User: The target is hydroxymethylpyrimidine pyrophosphatase.

Target sequence: MSQGRFIVLTDLDDTLFASERALPADAPRTHLAATDAHNQPLSYQTSAQRALWALTQRADIVVPVTGRTSYAIDRVTLPLTGQYRIASHGALVLEEGALAPEWHNAIAPQLSATRQTLDDAARTLRQAFAALGEPIAPTCRVLEDMGVPVYLSIKASGTLSHQAHAACVSVAAGHGLTLHANARNAALRPAYTCKAAACRFVLDQLIKRQPEDTVIGLGDSLSDVGFMGVSDFALAPTNSQLWTHVKELSQ

Starting minibinder sequence: MLSFTIPIESEDEGDALYDLILDVFYDDDDDYDDDDDDDDDDGGNNVNLPVDYDKGVTFQPKSEEVYEKRKKLNPELYEELYDKYLKKQ

Co-folded model of the target and the binder:
Amino acid sequence: MSQGRFIVLTDLDDTLFASERALPADAPRTHLAATDAHNQPLSYQTSAQRALWALTQRADIVVPVTGRTSYAIDRVTLPLTGQYRIASHGALVLEEGALAPEWHNAIAPQLSATRQTLDDAARTLRQAFAALGEPIAPTCRVLEDMGVPVYLSIKASGTLSHQAHAACVSVAAGHGLTLHANARNAALRPAYTCKAAACRFVLDQLIKRQPEDTVIGLGDSLSDVGFMGVSDFALAPTNSQLWTHVKELSQ
Amino acid sequence: MLSFTIPIESEDEGDALYDLILDVFYDDDDDYDDDDDDDDDDGGNNVNLPVDYDKGVTFQPKSEEVYEKRKKLNPELYEELYDKYLKKQ
């Protein structure tokens, strides 16, 4: 008689909406989904993403699973009305907008040492970047979200050079940090930034997933594979980083 | 072209100075898992910050116009930067 719940775990950026620059030139800019730090329009939904959004809203539970900090989620204009959010690549689990106590207490003892590790990595990279002699060095900042040091953020003024990227690889390895990089930016992340671990915690401890429940994971990048893998089904946009890698493997 | 070299007494002071300069001159977007051209980041276009922890933080705004514009945009943060690090005597 009783049906199981339908649960959606979903990334935001490049899954449910995209920045204006990522949109096709002829795509309409009609459905605002996020603003920048100056409250100016930044991201929109395509017609396909609006339909996907509408589909997710049919679920019993929708959990955003994002690299965005808690304050960057506040710039998303879609109505994120669910009880739970996972922010800062899994460093934060939010329940009704507050840090979930059992998740936070588990990482709390390591926060001071992690901040020191990130500060040391930042100092090493700032000096390495200066030594490269590029016209404008990439910036390095340790980001903090609700009192949690979440990652070392590295931003180039243009493309992150091969030499700058190599420095990131070396420093990440030397400090036991996980490197994630694209063409312009990089992040060095501590161990507690794990979307998959945060999703398992939410499913097991907060939602209390039952055998009759069904979980779908939506993501667009390799960094999402872990949490999509805790789901029963995975869904990725076919114009995503993840789908491109899947296609390459099929060749 | 403007260039300031601000001596520091410790690595912690250097980090705090670096971050304060960026708060004045750079507006950061912290979502990096997007693998396309998210470029609401123009902080690197506004200022160069080559760091040498033995000598201090060198701070090079792109132009005098940028320097004055950012000073006016963030007056409380600029006053903190000025009072703690730029004031001469």

Advisor: All structures and changes in binding discussed here are computed, not measured.

User: Should Asn45Tyr with Val51Ile go into the affinity-maturation round?

Advisor: Optional; predicted binding is about the same. In a binder loop, Asn45 only grazes the target, whereas tyrosine packs against its Lys155, Ala156 and Ser157 and hydrogen-bonds to the Ala156 backbone. Ile51, on a strand, rests on the target's Arg126 as valine does. The added contacts bring no clear gain, so the starting design remains the incumbent.

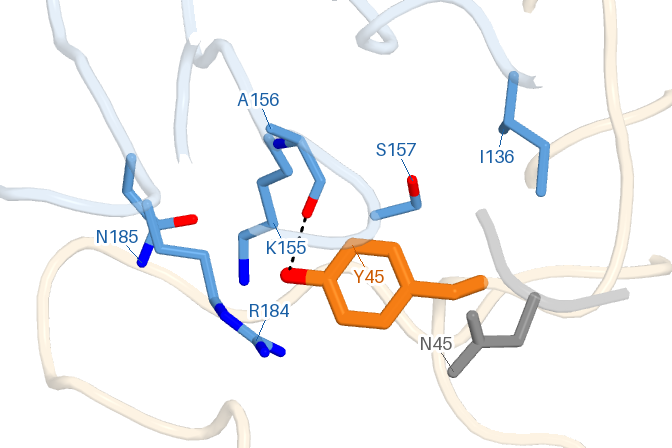
Asn45Tyr near the target's Lys155, Ala156 and Ser157, with the old side chain gray, the new one orange and target residues blue. The close-ups each come from a single predicted structure, whose polar contacts are dashed; the text follows the consensus of the predictions, so the two can differ.

User: Tell me what Tyr18Arg with Asp23Glu does to affinity.

Advisor: The pair lowers predicted affinity sharply, leaving no reliable pose. In the binder's first helix, Tyr18 packs against the target's Arg126 and hydrogen-bonds to its Cys140 backbone, while Asp23 forms a salt bridge with its Arg141. Another arginine may be repelled here, though the two substitutions cannot be separated.

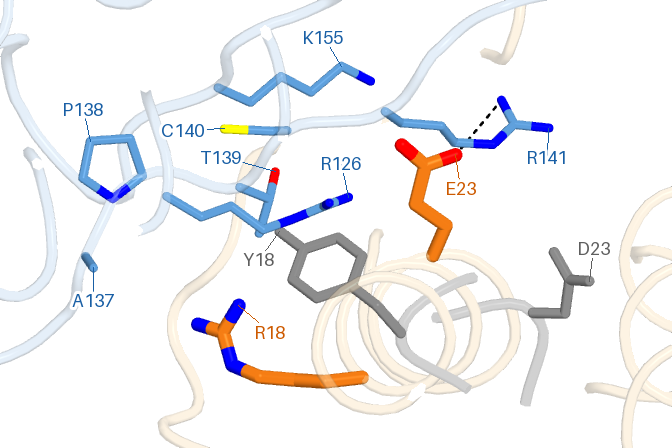
Tyr18Arg and Asp23Glu near the target's Arg126, Cys140 and Arg141.

User: Does Asp19Met with Tyr53Leu render the binder less effective?

Advisor: Yes, far less in the prediction, with no trustworthy pose. Helical Asp19 pairs with the target's Arg126 and Arg141. Loop residue Tyr53 lies against the target's Arg123 and Gln127 and hydrogen-bonds to Arg126. Neither hydrophobic replacement can supply those polar interactions, so either could be responsible.

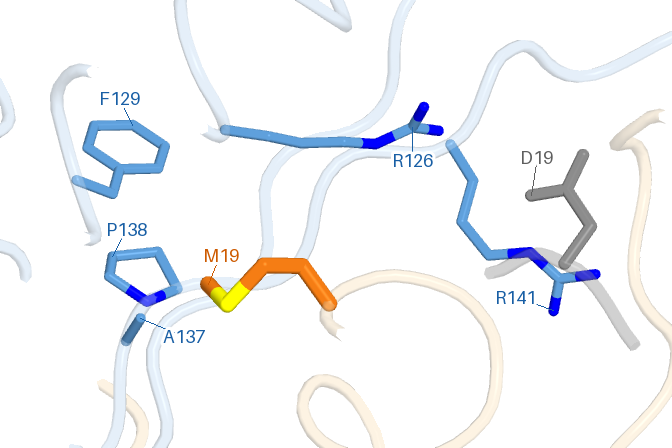
Asp19Met, overlaid on the earlier pose, near the target's Arg126 and Arg141.

User: Does Tyr53Arg cost us anything in binding?

Advisor: Yes, much of the predicted binding is lost, and the pose becomes uncertain. This substitution alone suggests that Tyr53 matters: its ring lies along the target's Arg123, where a positive replacement probably meets repulsion.

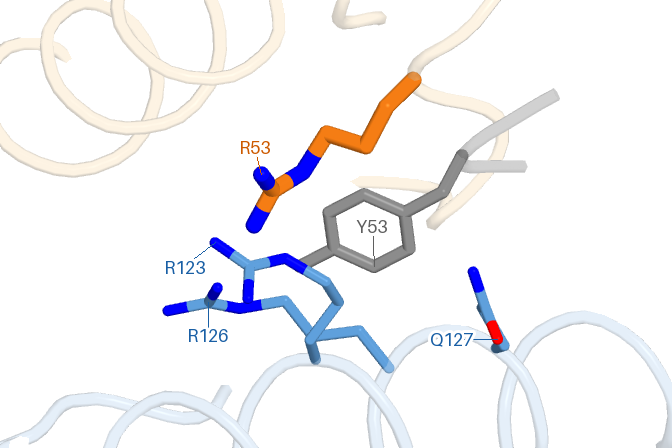
Tyr53Arg beside the target's Arg123, Arg126 and Gln127.

User: Which direction does affinity move with Leu22Asp and Tyr53Asn?

Advisor: Steeply downward in the model, which finds no convincing pose. Helical Leu22 packs against the target's Thr139 and Arg141, and aspartate offers less nonpolar surface. Every replacement tried for Tyr53 lacks its aromatic ring, so that loss might suffice to explain the drop.

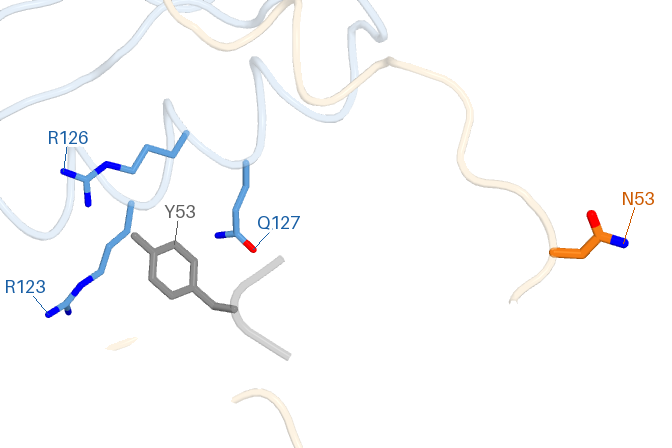
Tyr53Asn, overlaid on the earlier pose, beside the target's Arg123, Arg126 and Gln127.

User: Tell me if Asp15Gly compromises binding.

Advisor: Yes, predicted binding is badly compromised, with no dependable pose. Asp15 forms salt bridges with the target's Arg123 and Arg126, which apparently outweigh its closeness to the target's negative Asp119. Glycine removes both and may also loosen the helix.

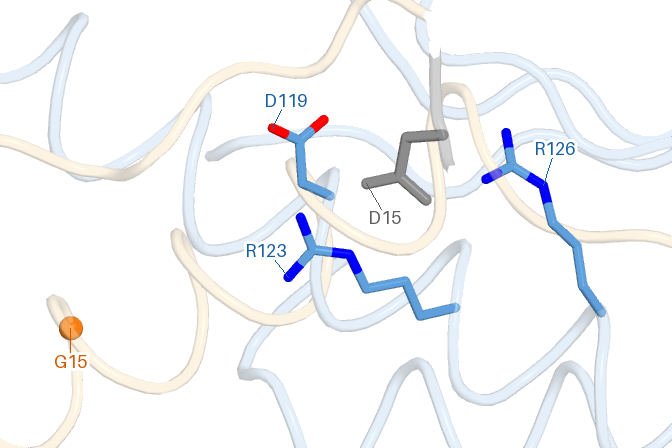
Asp15Gly, overlaid on the earlier pose, near the target's Asp119, Arg123 and Arg126.

User: Should Asp28Pro go into the maturation round?

Advisor: Yes; it is predicted to boost binding, and this variant becomes the incumbent. Asp28 only brushes the target's Arg141 and Lys155, and proline makes no lasting contact. It may instead stiffen the binder's acidic loop, whose Asp36 no longer sits near the target's like-charged Asp14.

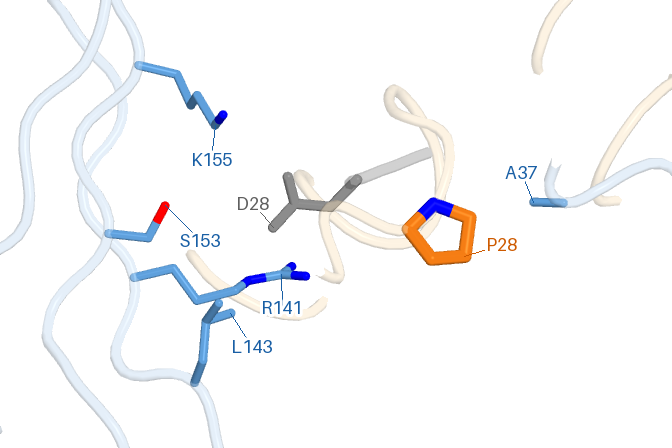
Asp28Pro near the target's Arg141 and Lys155.

User: What does Asp19Tyr with Asn48Met do to affinity?

Advisor: It lowers computed affinity greatly, and no clear pose emerges. Tyrosine gives up Asp19's salt bridges to the target's Arg126 and Arg141. On a binder strand, Asn48 touches the target's Ile136 and hydrogen-bonds to its Ala137 backbone, a bond methionine cannot donate. Either loss could matter.

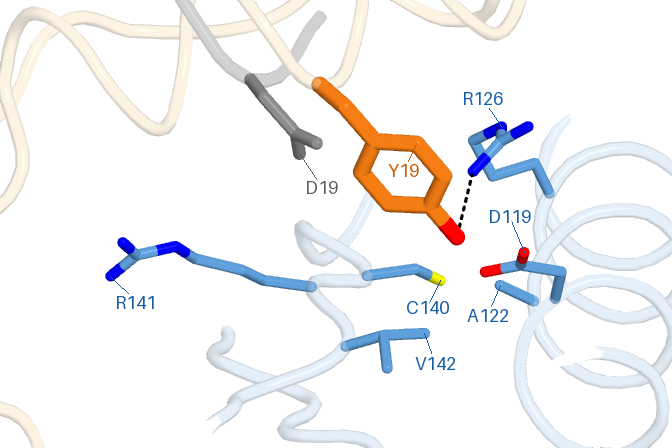
Asp19Tyr near the target's Arg126 and Arg141.

User: Does Glu11Asp make the binder less effective?

Advisor: Yes, the predicted drop is large. Helical Glu11 packs and forms a salt bridge with the target's Arg123. With aspartate, that contact disappears and the binder adopts a different pose. The charge is unchanged, so the shorter reach is a likely cause.

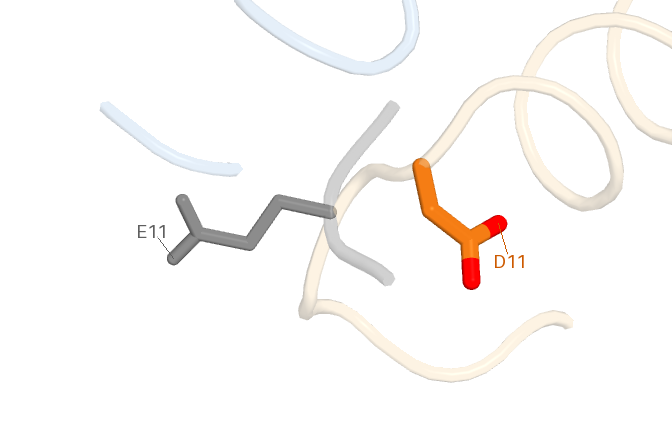
Glu11Asp, with the old binder overlaid on the new pose and no target residue near enough to draw.

User: Do Asp38Asn and Asp40Pro cost us any binding?

Advisor: No cost; predicted binding holds about level, and the incumbent stays. In the binder's loop, Asp38 rests against the target's Arg21 and Asp40 grazes it. Neither replacement keeps a steady contact, while the binder's Asp29 picks up the target's Leu143. These two charges seem dispensable.

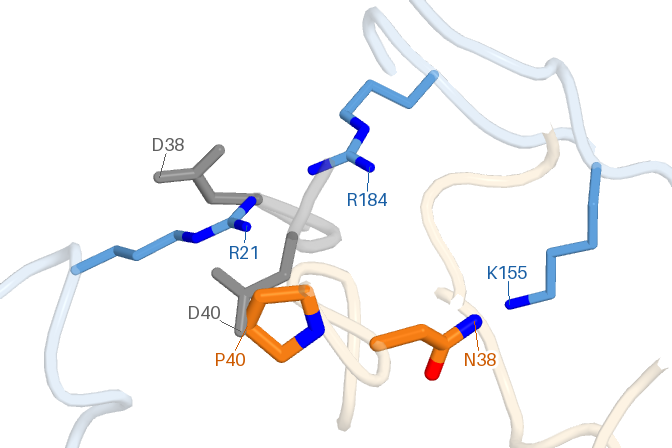
Asp38Asn and Asp40Pro near the target's Arg21, Lys155 and Arg184.

User: Which way does affinity move with Tyr18Met and Tyr26Phe?

Advisor: Far downward, by prediction, with no reliable pose. Methionine lacks both the ring that Tyr18 lays against the target's Arg126 and the hydroxyl for bonding to its Cys140. Loop residue Tyr26 only skims the target's Thr139, making position 18 the likelier cause.

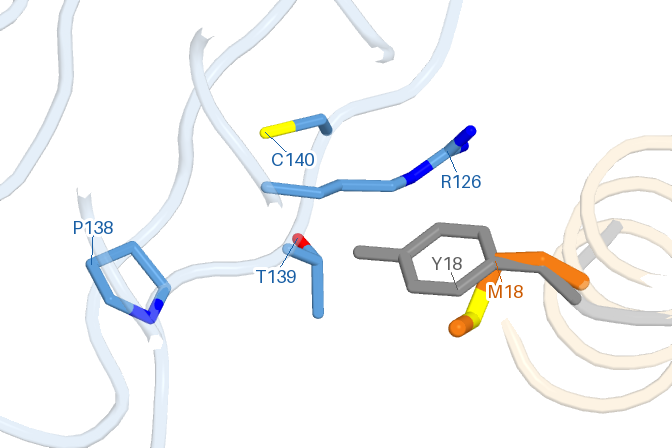
Tyr18Met near the target's Arg126 and Cys140.

User: Tell me if Tyr18Phe alone compromises binding.

Advisor: Yes, severely in the model, again without a credible pose. Phenylalanine keeps the ring and loses only the hydroxyl. That points to the hydrogen bond with the target's Cys140 backbone as the key feature, consistent with the arginine and methionine variants.

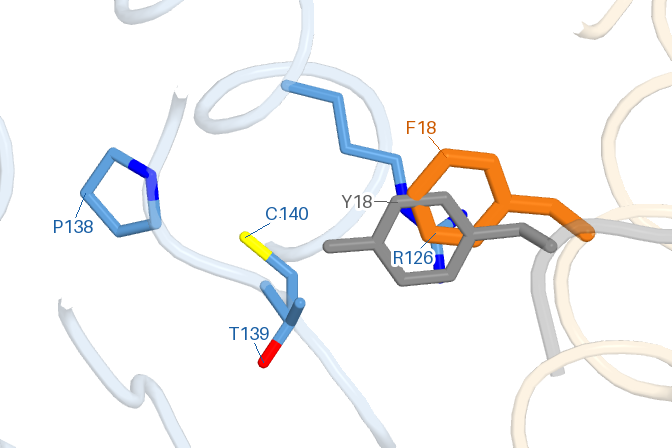
Tyr18Phe near the target's Arg126 and Cys140.

User: Should Asp33Phe go into the maturation round?

Advisor: Yes; predicted binding improves, giving a new incumbent. Asp33 has no stable contact, whereas this loop's new phenylalanine nestles among the target's Tyr151, His180, Ala181, Asn182, Asn185, Ala186 and Ala187, its backbone hydrogen-bonding to His89 and Tyr151. The pose shifts, and the backbones of binder Asp31 and Tyr32 bond to the target's Ser153 and Lys155, respectively. Burying the ring probably anchors the loop.

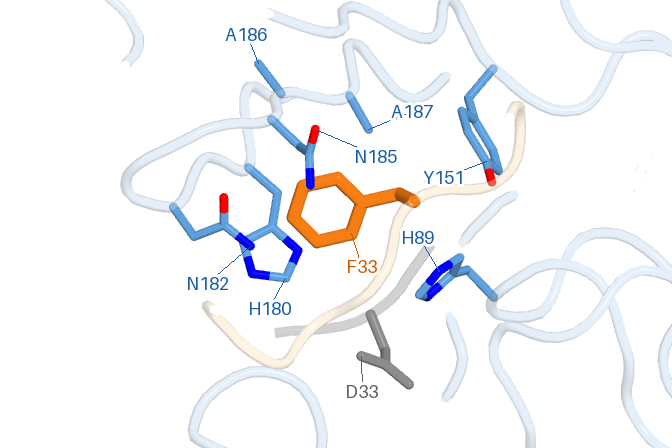
Asp33Phe, with the old binder overlaid on the new pose, among the target's His89, Tyr151, His180 and Ala187.

User: Tell me what Asp41Asn does to affinity.

Advisor: It leaves predicted affinity essentially unchanged and is not carried forward. Asp41 has no persistent contact in the incumbent, and asparagine only brushes the target's Ser157 and Arg184. This loop charge appears to contribute little.

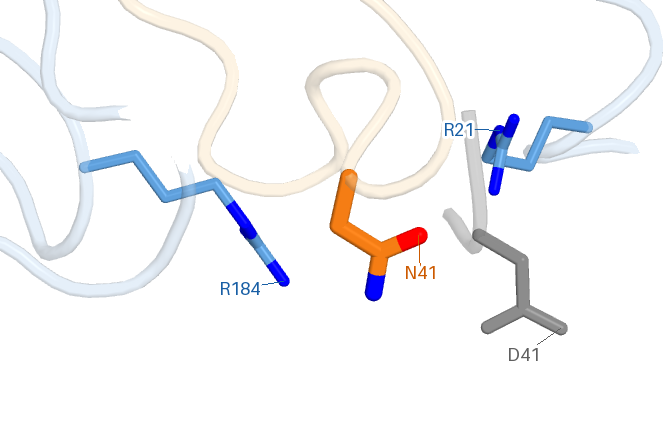
Asp41Asn, with the old binder overlaid on the new pose, near the target's Arg21 and Arg184.

User: Does Asp12Glu with Asn45Leu render the binder less effective?

Advisor: No, it is predicted to be more effective, and both substitutions join the incumbent. Helical Glu12 keeps aspartate's salt bridge to the target's Arg123. Asn45 packs only on the target's Ser157, while leucine also reaches Ile136, Thr139 and Ala156, and binder Lys62 now meets Ile136. Hydrophobic packing may explain the gain, but neither substitution is isolated, and the earlier Tyr45 variant suggests bulk alone is insufficient.

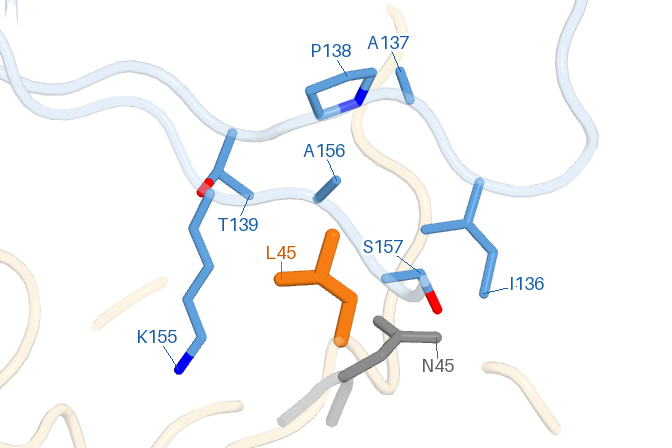
Asn45Leu among the target's Ile136, Thr139, Ala156 and Ser157.

User: Does Tyr32Phe cost us anything?

Advisor: Yes, a great deal of predicted binding. Loop residue Tyr32 lightly touches the target's Leu143, Tyr151 and Lys155, but phenylalanine settles against Gly67, Arg68 and Ala72 instead. Binder Leu45 also loses the target's Thr139, and binder Lys62 loses Ile136. The loop may be rearranging, though tyrosine's faint contacts do not explain why its hydroxyl matters.

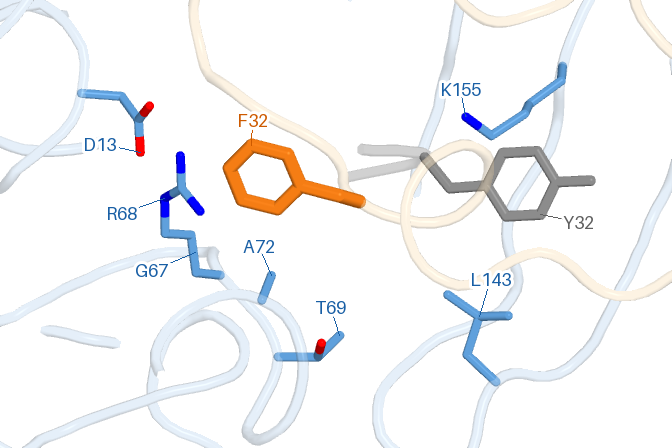
Tyr32Phe near the target's Gly67, Arg68, Ala72, Leu143 and Lys155.

User: Which direction does affinity move with Tyr26Val and Pro50Val?

Advisor: Upward in the prediction, so both are kept. Tyr26 has no steady contact by now, and valine just grazes the target's Arg141. Val50 packs on the target's Ala130, which proline only skims, and binder Asn48 gains a hydrogen bond to the target's Pro135 backbone, although a few contacts elsewhere lapse. Valine may suit the strand better than proline, but neither substitution can claim sole credit.

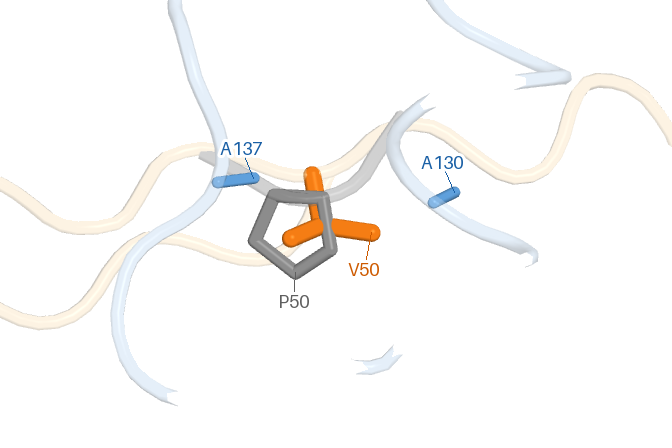
Pro50Val near the target's Ala130 and Ala137.

User: Which design is best overall?

Advisor: That last variant, carrying Asp12Glu, Tyr26Val, Asp28Pro, Asp33Phe, Asn45Leu and Pro50Val. It is predicted to bind far better than the starting design, with a confidently modelled interface.

Final sequence: MLSFTIPIESEEEGDALYDLILDVFVDPDDDYFDDDDDDDDDGGLNVNLVVDYDKGVTFQPKSEEVYEKRKKLNPELYEELYDKYLKKQ

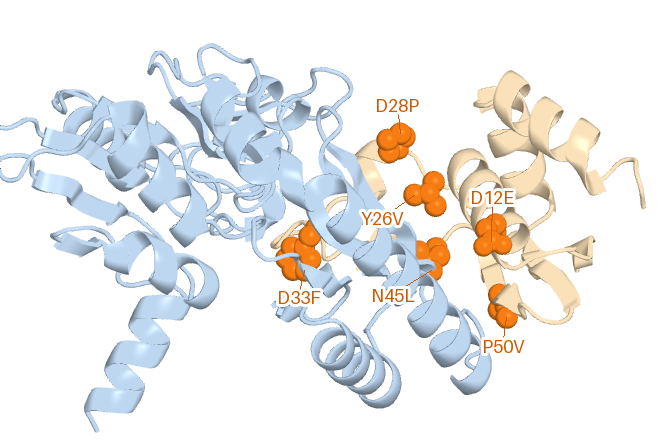
The final complex, with the target pale blue, the binder pale orange and side chains that differ from the start as orange spheres.

User: What does this target want from a binder?

Advisor: The predictions favor an acidic helix face against the target's Arg123, Arg126 and Arg141. On the binder, that means glutamate's reach at 11, aspartate at 15 and, less certainly, acids at 19 and 23 with leucine at 22. They favor tyrosine at 18 for bonding to the target's Cys140 backbone, and tyrosines at 32 and 53.

In the binder's long loop, they favor proline at 28 and phenylalanine at 33, which fills the pocket around the target's Tyr151 and His180. Leu45, Asn48 and Val50 suit the nearby target surface, though their evidence comes only from paired substitutions. The charges at binder positions 38, 40 and 41 look optional.

The predictions argue against placing arginine opposite the target's arginines, shortening or removing the acids at 11 and 15, and assuming that phenylalanine can stand in for tyrosine at 18 or 32.